Q: The target is a DUF1488 domain-containing protein from the pseudomallei group.

Target sequence: MSVMKISFPQDPPPEYCARDLVVAFPALVDGEYVQCAITAEALEDHFGAASLKEDDLLTAFDLHRGKIEHAARRMLDEIGGKPVLLHSGFFRFLYE

Starting binder sequence: SLKEFRRELKKASKLIRELKKLLGKDKSIQKIIKKFKRAAKAGDLRAVKFYGLLAQNLISVARQ

Predicted starting complex, target first:
């Protein structure tokens, strides 16, 4: 059976990355850490981030973590242990 | 509509060709390309959109 086990641990916590303008968060895929990220634009466009400042982005992430993790799971189901970057357009496809 | 399907298929196909060029030797990418081709042949608009978005994100990650 080749069903992957995917979970989203809360440690290490989500982290703002100013260089790439993303919030990074971990997934575990079959026991291995995989980096996931969501763009600041997606947090603003779809998850109510008040601005592009770190605190506002992290607040929006925390309030909507379940939907963001669900989106990441949809990607990880197909790509496995490869890094995930969630853009605004993917959330429109999923949640329109 | 058939117009929308052709438009989305054209968009996704460009992204899938780029993905193949960048990561085509990767086995998981080869599986994704096969699933896209199957969806395109079946006329499955939602799947074609999904695989286009998936390709776009894989390309973006590969170029960081």
């Amino acid at each position: 059976m080749s069903v992957m086990k995917i979970s989203f641990p809360q440690d290490p916590p989500p982290e703002y990355c100013a260089r790439d303008l993303v919030v990074a968060f971990p997934a575990l895929v079959d026991g291995e850490y995989v980096q996931c990220a969501i763009t600041a634009e997606a947090l603003e466009d779809h998850f109510g981030a008040a601005s592009l400042k770190e605190d506002d982005l992290l607040t929006a992430f925390d309030l909507h973590r379940g939907k963001i993790e669900h989106a990441a799971r949809r990607m990880l189901d197909e790509i496995g242990g490869k890094p995930v970057l969630l853009h605004s357009g993917f959330f429109r496809f999923l949640y329109e | 509509s058939l117009k929308e399907f052709r438009r989305e298929l054209k968009k996704a196909s460009k992204l899938i060709r780029e993905l193949k060029k960048l990561l085509g030797k990767d086995k998981s990418i080869q599986k994704i390309i096969k699933k896209f081709k199957r969806a395109a042949k079946a006329g499955d608009l939602r799947a074609v959109k999904f695989y286009g978005l998936l390709a776009q994100n894989l390309i973006s990650v590969a170029r960081q």

A: Every structure and effect on binding here is a computed prediction, presumably a reasonable guess, and none is measured.

Q: Where does the binder's Ile32Tyr mutant stand relative to the starting design in predicted binding?

A: Far behind it. Ile32, in the binder's second helix, only grazes target Glu78 and Ile79, and tyrosine keeps just the light touch on Glu78. Elsewhere, binder Lys49 gains a salt bridge to target Glu96 and binder Phe50 meets target Arg74, so the contacts don't readily explain the drop. The larger ring may simply fit poorly. The starting sequence remains the working design.

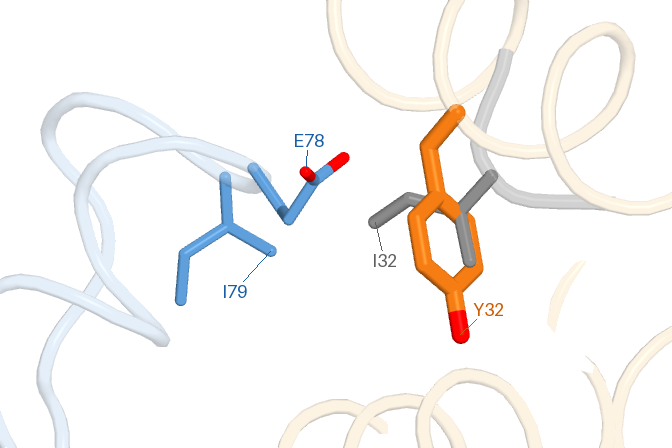
Ile32Tyr near target Glu78 and Ile79, with the old side chain in gray, the new one in orange and target residues in blue. Each close-up shows one of several predicted models, with close polar atoms joined by dashes; only those that persist from model to model count as bonds in the text.

Q: Is Phe50Ile predicted to improve binding, or is it a liability?

A: It's a severe liability in the prediction. Phe50, in the binder's third helix, lies against target Glu78, Phe90 and Phe93. With isoleucine, the binder can't be placed reliably on the target. A branched aliphatic chain probably can't replace a flat ring among those aromatic neighbors.

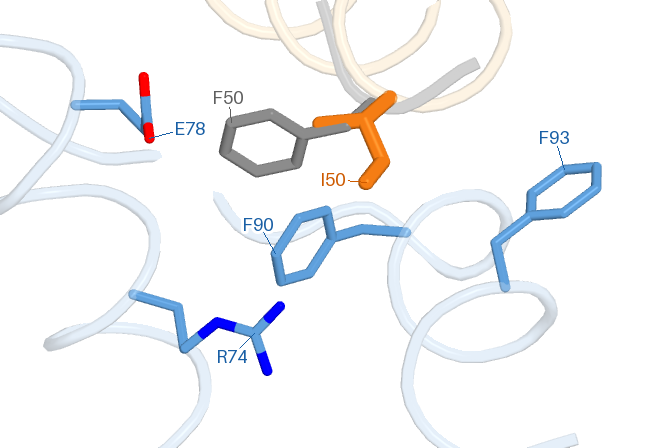
Phe50Ile, shown with target Arg74, Glu78, Phe90 and Phe93.

Q: Does Leu54Phe strengthen or weaken the modelled complex?

A: It weakens the modelled complex greatly. At this third-helix position, both side chains rest on target Met75, Glu78 and Ile79, but the surroundings shift. Binder Ile32 and Tyr51 engage target Glu78, the latter by a hydrogen bond, and binder Leu53 reaches target Gly89, while binder Ile29 leaves target Lys82. That suggests the ring is too bulky and changes how the binder sits.

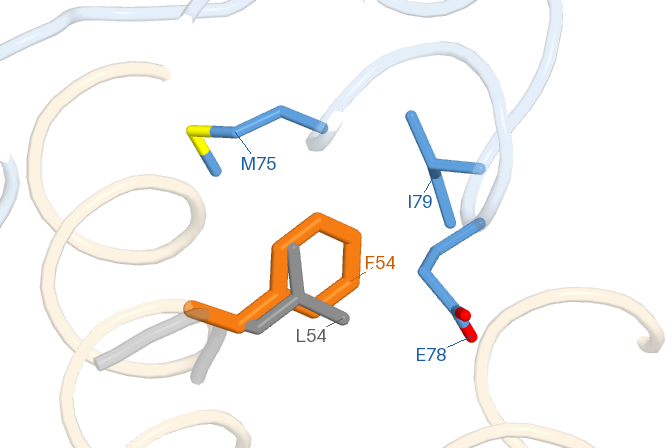
Leu54Phe beside target Met75, Glu78 and Ile79.

Q: Is the Phe50Tyr mutant expected to bind less well than the working design?

A: Yes, it's expected to bind far less well. Tyrosine keeps the contacts with target Glu78, Phe90 and Phe93 and adds a hydrogen bond to Glu78, but binder Leu54 loses touch with target Ile79. Making room for the hydroxyl and stripping away its water may cost more than the new bond returns.

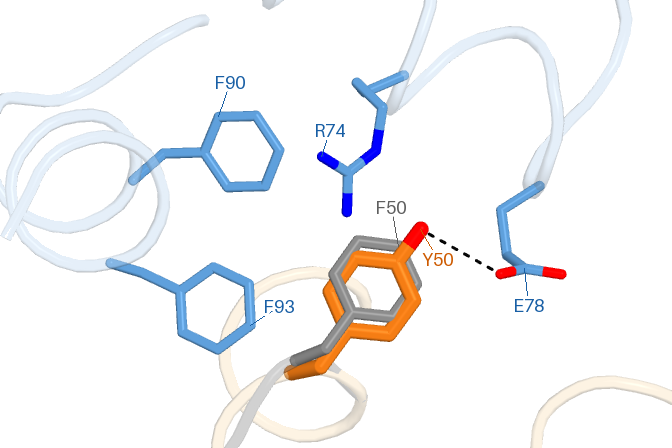
Phe50Tyr among target Arg74, Glu78, Phe90 and Phe93.

Q: If the binder carried Asp26Tyr, would its predicted binding get stronger?

A: No, predicted binding would weaken sharply. Asp26, in a binder loop, forms a salt bridge with Lys82 in a target loop, whereas tyrosine finds no lasting partner. Binder Ser28 picks up a hydrogen bond to that lysine, and binder Ile29 loses contact with it. The neutral bond seems a poor substitute for the charge pair.

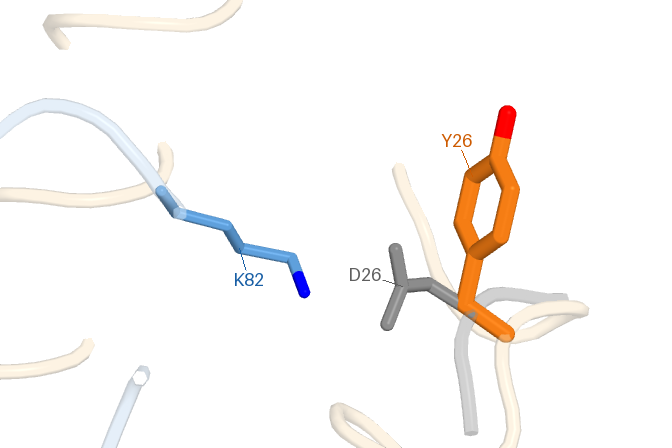
Asp26Tyr, shown with target Lys82.

Q: Does Gln64Ser impair binding in the prediction?

A: No, predicted binding is left about intact. Gln64 is the binder's last residue and only brushes target Leu85, while serine makes no consistent contact. There appears to be little to lose at this end of the chain. The working design keeps glutamine.

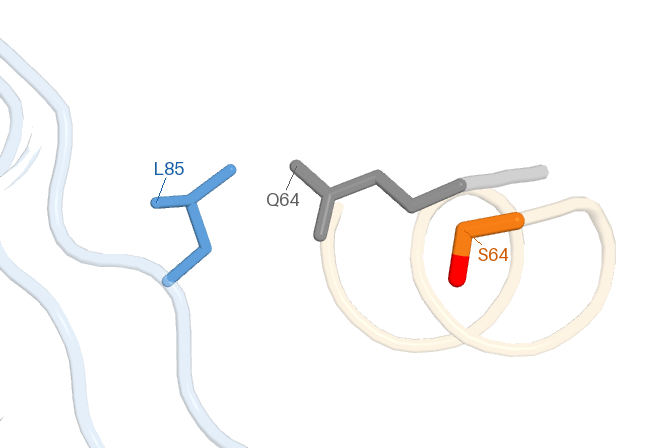
Gln64Ser, shown with target Leu85.

Q: Where does the Leu54Met mutant stand against the working design in computed binding?

A: Behind it. Methionine meets target Met75, Glu78 and Ile79, just as leucine does, so the contacts don't account for the difference. Its longer, more flexible chain may be harder to settle into this space.

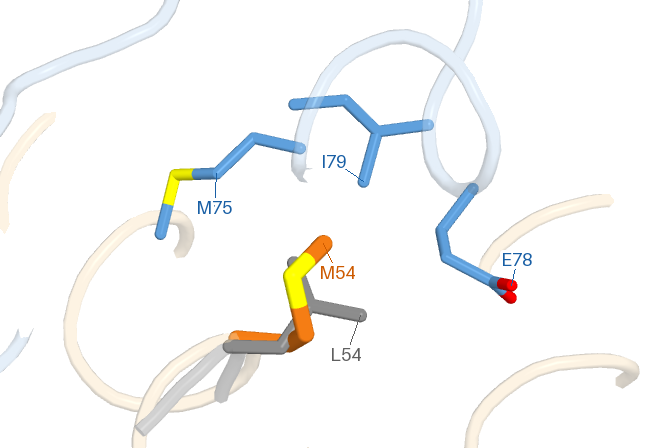
Leu54Met beside target Met75, Glu78 and Ile79.

Q: Does Arg46Gln improve predicted binding, or is it a liability?

A: Neither, it's predicted to be about neutral. Arg46, in the binder's third helix, leans on target Phe93 and hydrogen bonds to its backbone. Glutamine loses the bond and only skims that residue, which suggests these interactions contribute little. The working design is still the starting sequence.

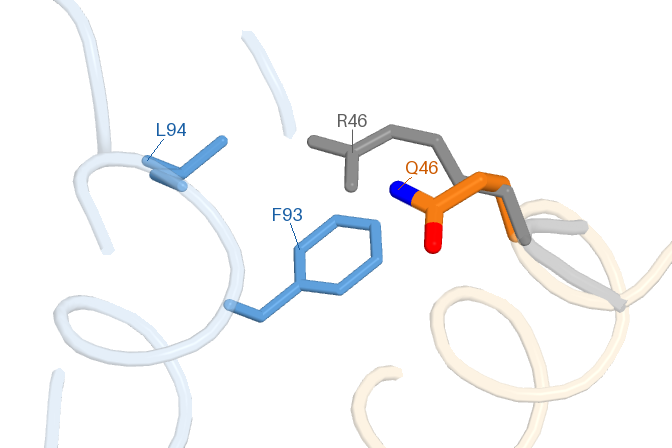
Arg46Gln near target Phe93 and Leu94.

Q: Is Ser28Ile expected to strengthen or weaken the complex?

A: It's expected to strengthen it. Ser28, in the binder's second helix, hardly reaches target Lys82, while isoleucine nestles against both Ile79 and Lys82 of the target. A lysine has a long hydrocarbon stem beneath its charge, so these residues plausibly offer a greasy patch that serine is too small and polar to cover. Ser28Ile joins the working design.

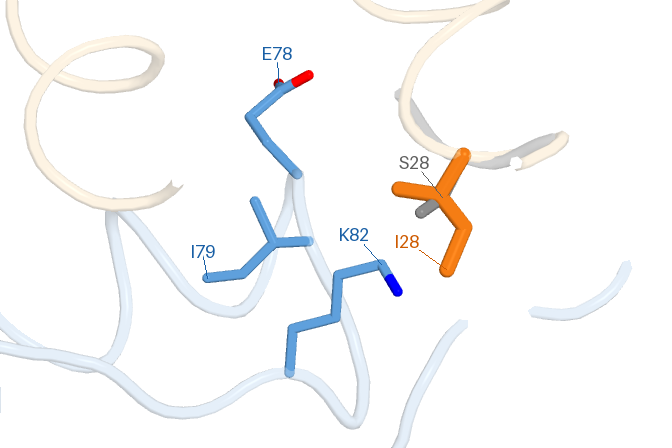
Ser28Ile near target Glu78, Ile79 and Lys82.

Q: With Ile28 in place, is the Phe50Ile mutant predicted to bind less well than the working design?

A: Yes, far less well by prediction. The ring that lies on target Glu78, Phe90 and Phe93 is gone, and again no trustworthy arrangement of the complex emerges. The added packing at binder position 28 apparently can't make up for it.

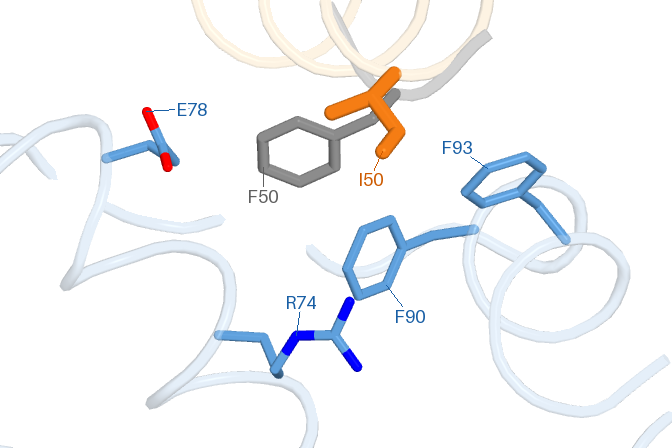
Phe50Ile, with target Arg74, Glu78, Phe90 and Phe93 drawn.

Q: If the binder carried Ile28Val, would its modelled binding get stronger?

A: No, modelled binding would stay about the same. Valine covers target Ile79 and Lys82 as isoleucine does. Both are branched and nonpolar, and the shorter one seems long enough for this patch. The working design retains Ile28.

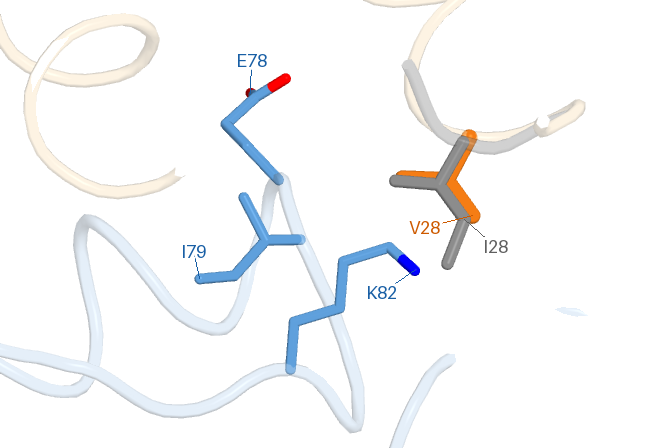
Ile28Val near target Glu78, Ile79 and Lys82.

Q: Does Leu54His impair predicted binding?

A: Yes, predicted binding is badly impaired. Leucine sits against target Met75, Glu78 and Ile79, but with histidine the binder's position is too uncertain to read contacts from. A rigid, polar ring probably suits this largely nonpolar spot poorly, and the phenylalanine mutant suggests that bulk is part of the trouble.

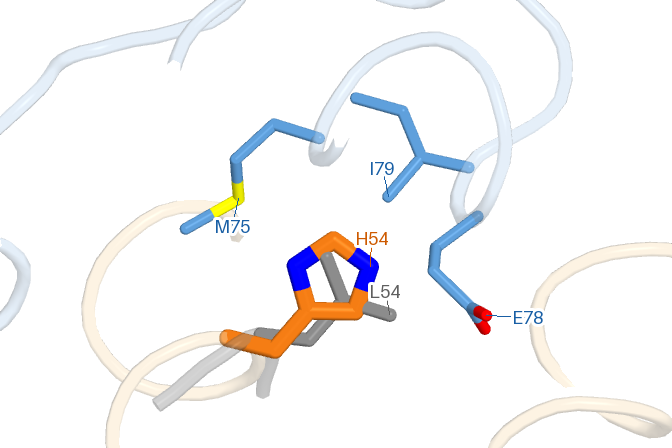
Leu54His, shown with target Met75, Glu78 and Ile79.

Q: Where does the prediction put the Arg46Tyr mutant relative to the working design?

A: About level with it. Tyrosine still rests on target Phe93, and trades arginine's hydrogen bond to that residue's backbone for one to target Arg74. With arginine, glutamine and tyrosine all faring alike, this looks like a tolerant position. Arg46 stays in the binder.

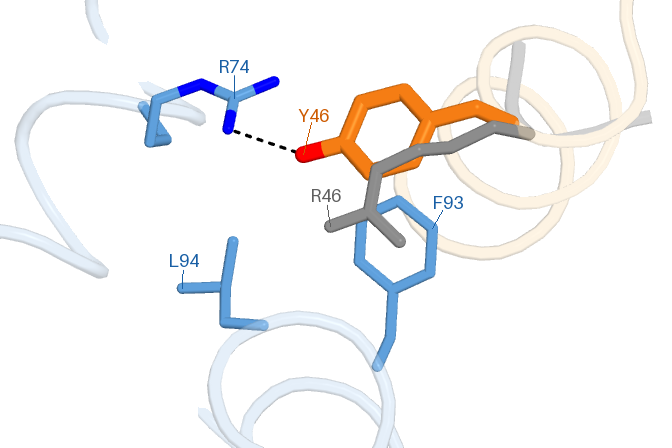
Arg46Tyr near target Arg74, Phe93 and Leu94.

Q: Does Ile28Glu improve computed binding, or is it a liability?

A: It's computed to be a liability. Isoleucine lies against target Ile79 and Lys82, whereas glutamate loses the former and only glances off the latter. Despite the opposite charges, no salt bridge appears. Together with serine and valine, this suggests the position rewards nonpolar packing.

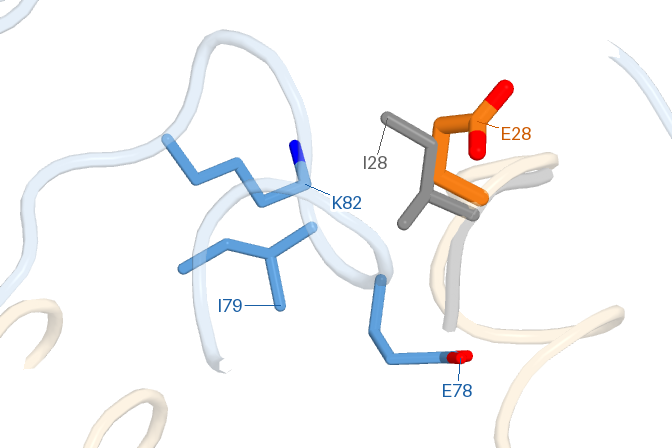
Ile28Glu, shown with target Glu78, Ile79 and Lys82.

Q: Is Leu58Glu predicted to strengthen or weaken the complex?

A: It's predicted to weaken it. Leu58, in the binder's third helix, contacts target Ile79 and Lys82. Glutamate keeps only Ile79, and binder Asn57 loses a hydrogen bond to the backbone of target Pro83. A charge pressed against a hydrophobic side chain is probably costly, and this glutamate also fails to pair with the lysine.

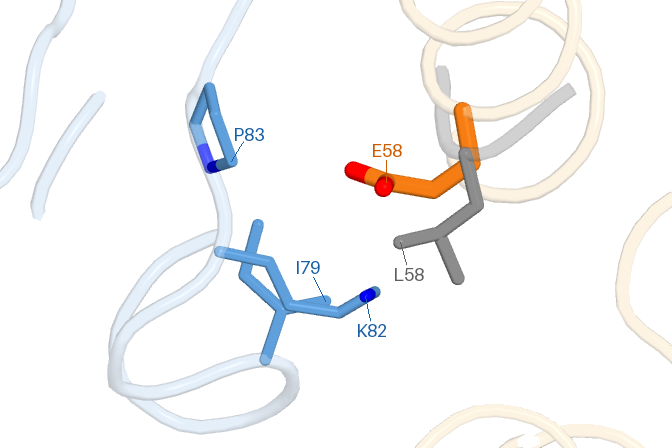
Leu58Glu near target Ile79, Lys82 and Pro83.

Q: Is the Leu54Val mutant expected to bind less well than the working design?

A: No, it's expected to bind far better. Valine stays against target Met75 and Glu78 and gives up leucine's contact with Ile79. Meanwhile, binder Gln56 comes to rest on target His87 and hydrogen bonds to it. The smaller side chain may let the third helix seat more snugly, which would fit the poorer showing of leucine, methionine, histidine and phenylalanine, all of them larger. Leu54Val joins Ser28Ile in the working design.

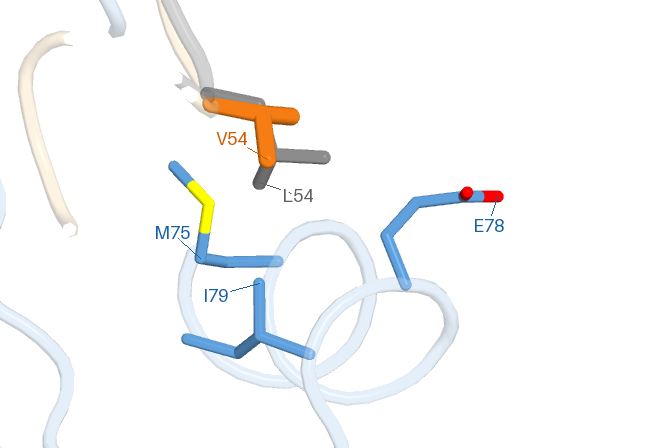
Leu54Val, shown with target Met75, Glu78 and Ile79.

Q: If the binder carried Tyr51Phe, would its predicted binding get stronger?

A: No, predicted binding would stay about the same. Tyr51, in the binder's third helix, makes only faint contact with target Glu78. Phenylalanine sits more fully against it, but binder Gln56 loses both its hydrogen bond and its packing with target His87. The changes may offset each other, or neither may matter much. The working design keeps Tyr51.

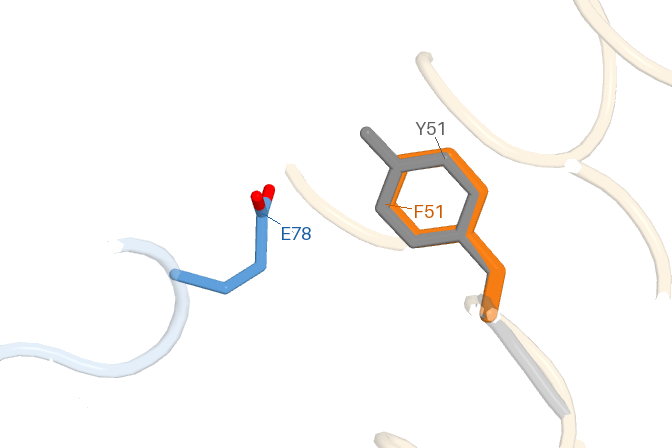
Tyr51Phe beside target Glu78.

Q: Which design comes out best overall?

A: The one carrying Ser28Ile and Leu54Val. It's predicted to bind far better than the starting design, and its interface is modelled with confidence.

Final binder sequence: SLKEFRRELKKASKLIRELKKLLGKDKIIQKIIKKFKRAAKAGDLRAVKFYGLVAQNLISVARQ

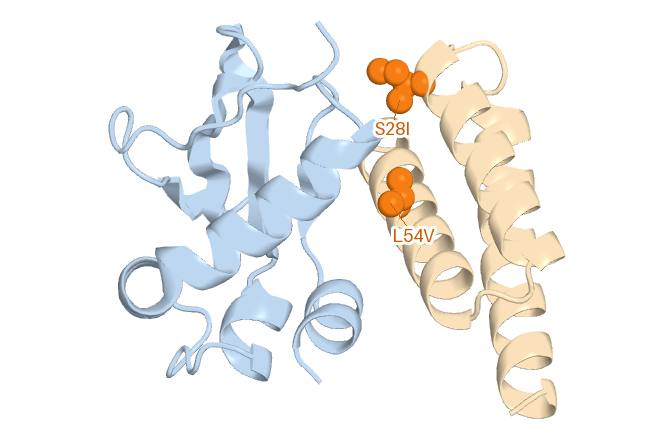
The whole final complex, with the target in pale blue, the binder in pale orange and the side chains from Ser28Ile and Leu54Val as orange spheres.

Q: What does this target want from a binder?

A: The predictions favor a largely nonpolar face on the binder's third helix, laid across the target's helical residues Met75, Ile79, Phe90 and Phe93. On that face they favor phenylalanine at 50, a compact valine at 54 and leucine over glutamate at 58. Binder Lys49 and Leu53 also cover target Phe93, binder Val61 meets target Pro83, and binder Asn57 hydrogen bonds to the backbone of target Pro83 and Leu85, though no mutant tests these positions.

Around target Lys82, the predictions favor aspartate at binder position 26 to pair with the charge, and isoleucine or valine at 28 for nonpolar packing. Binder Ile29 rests on the same lysine and binder Lys35 forms a salt bridge with target Glu78, both untested. Binder positions 46, 51 and 64 tolerate the mutations tried.

The predictions disfavor rings or long chains at binder position 54, losing the ring or adding a hydroxyl at 50, tyrosine at 26 or 32, and glutamate at 28 or 58, even with a target lysine close by.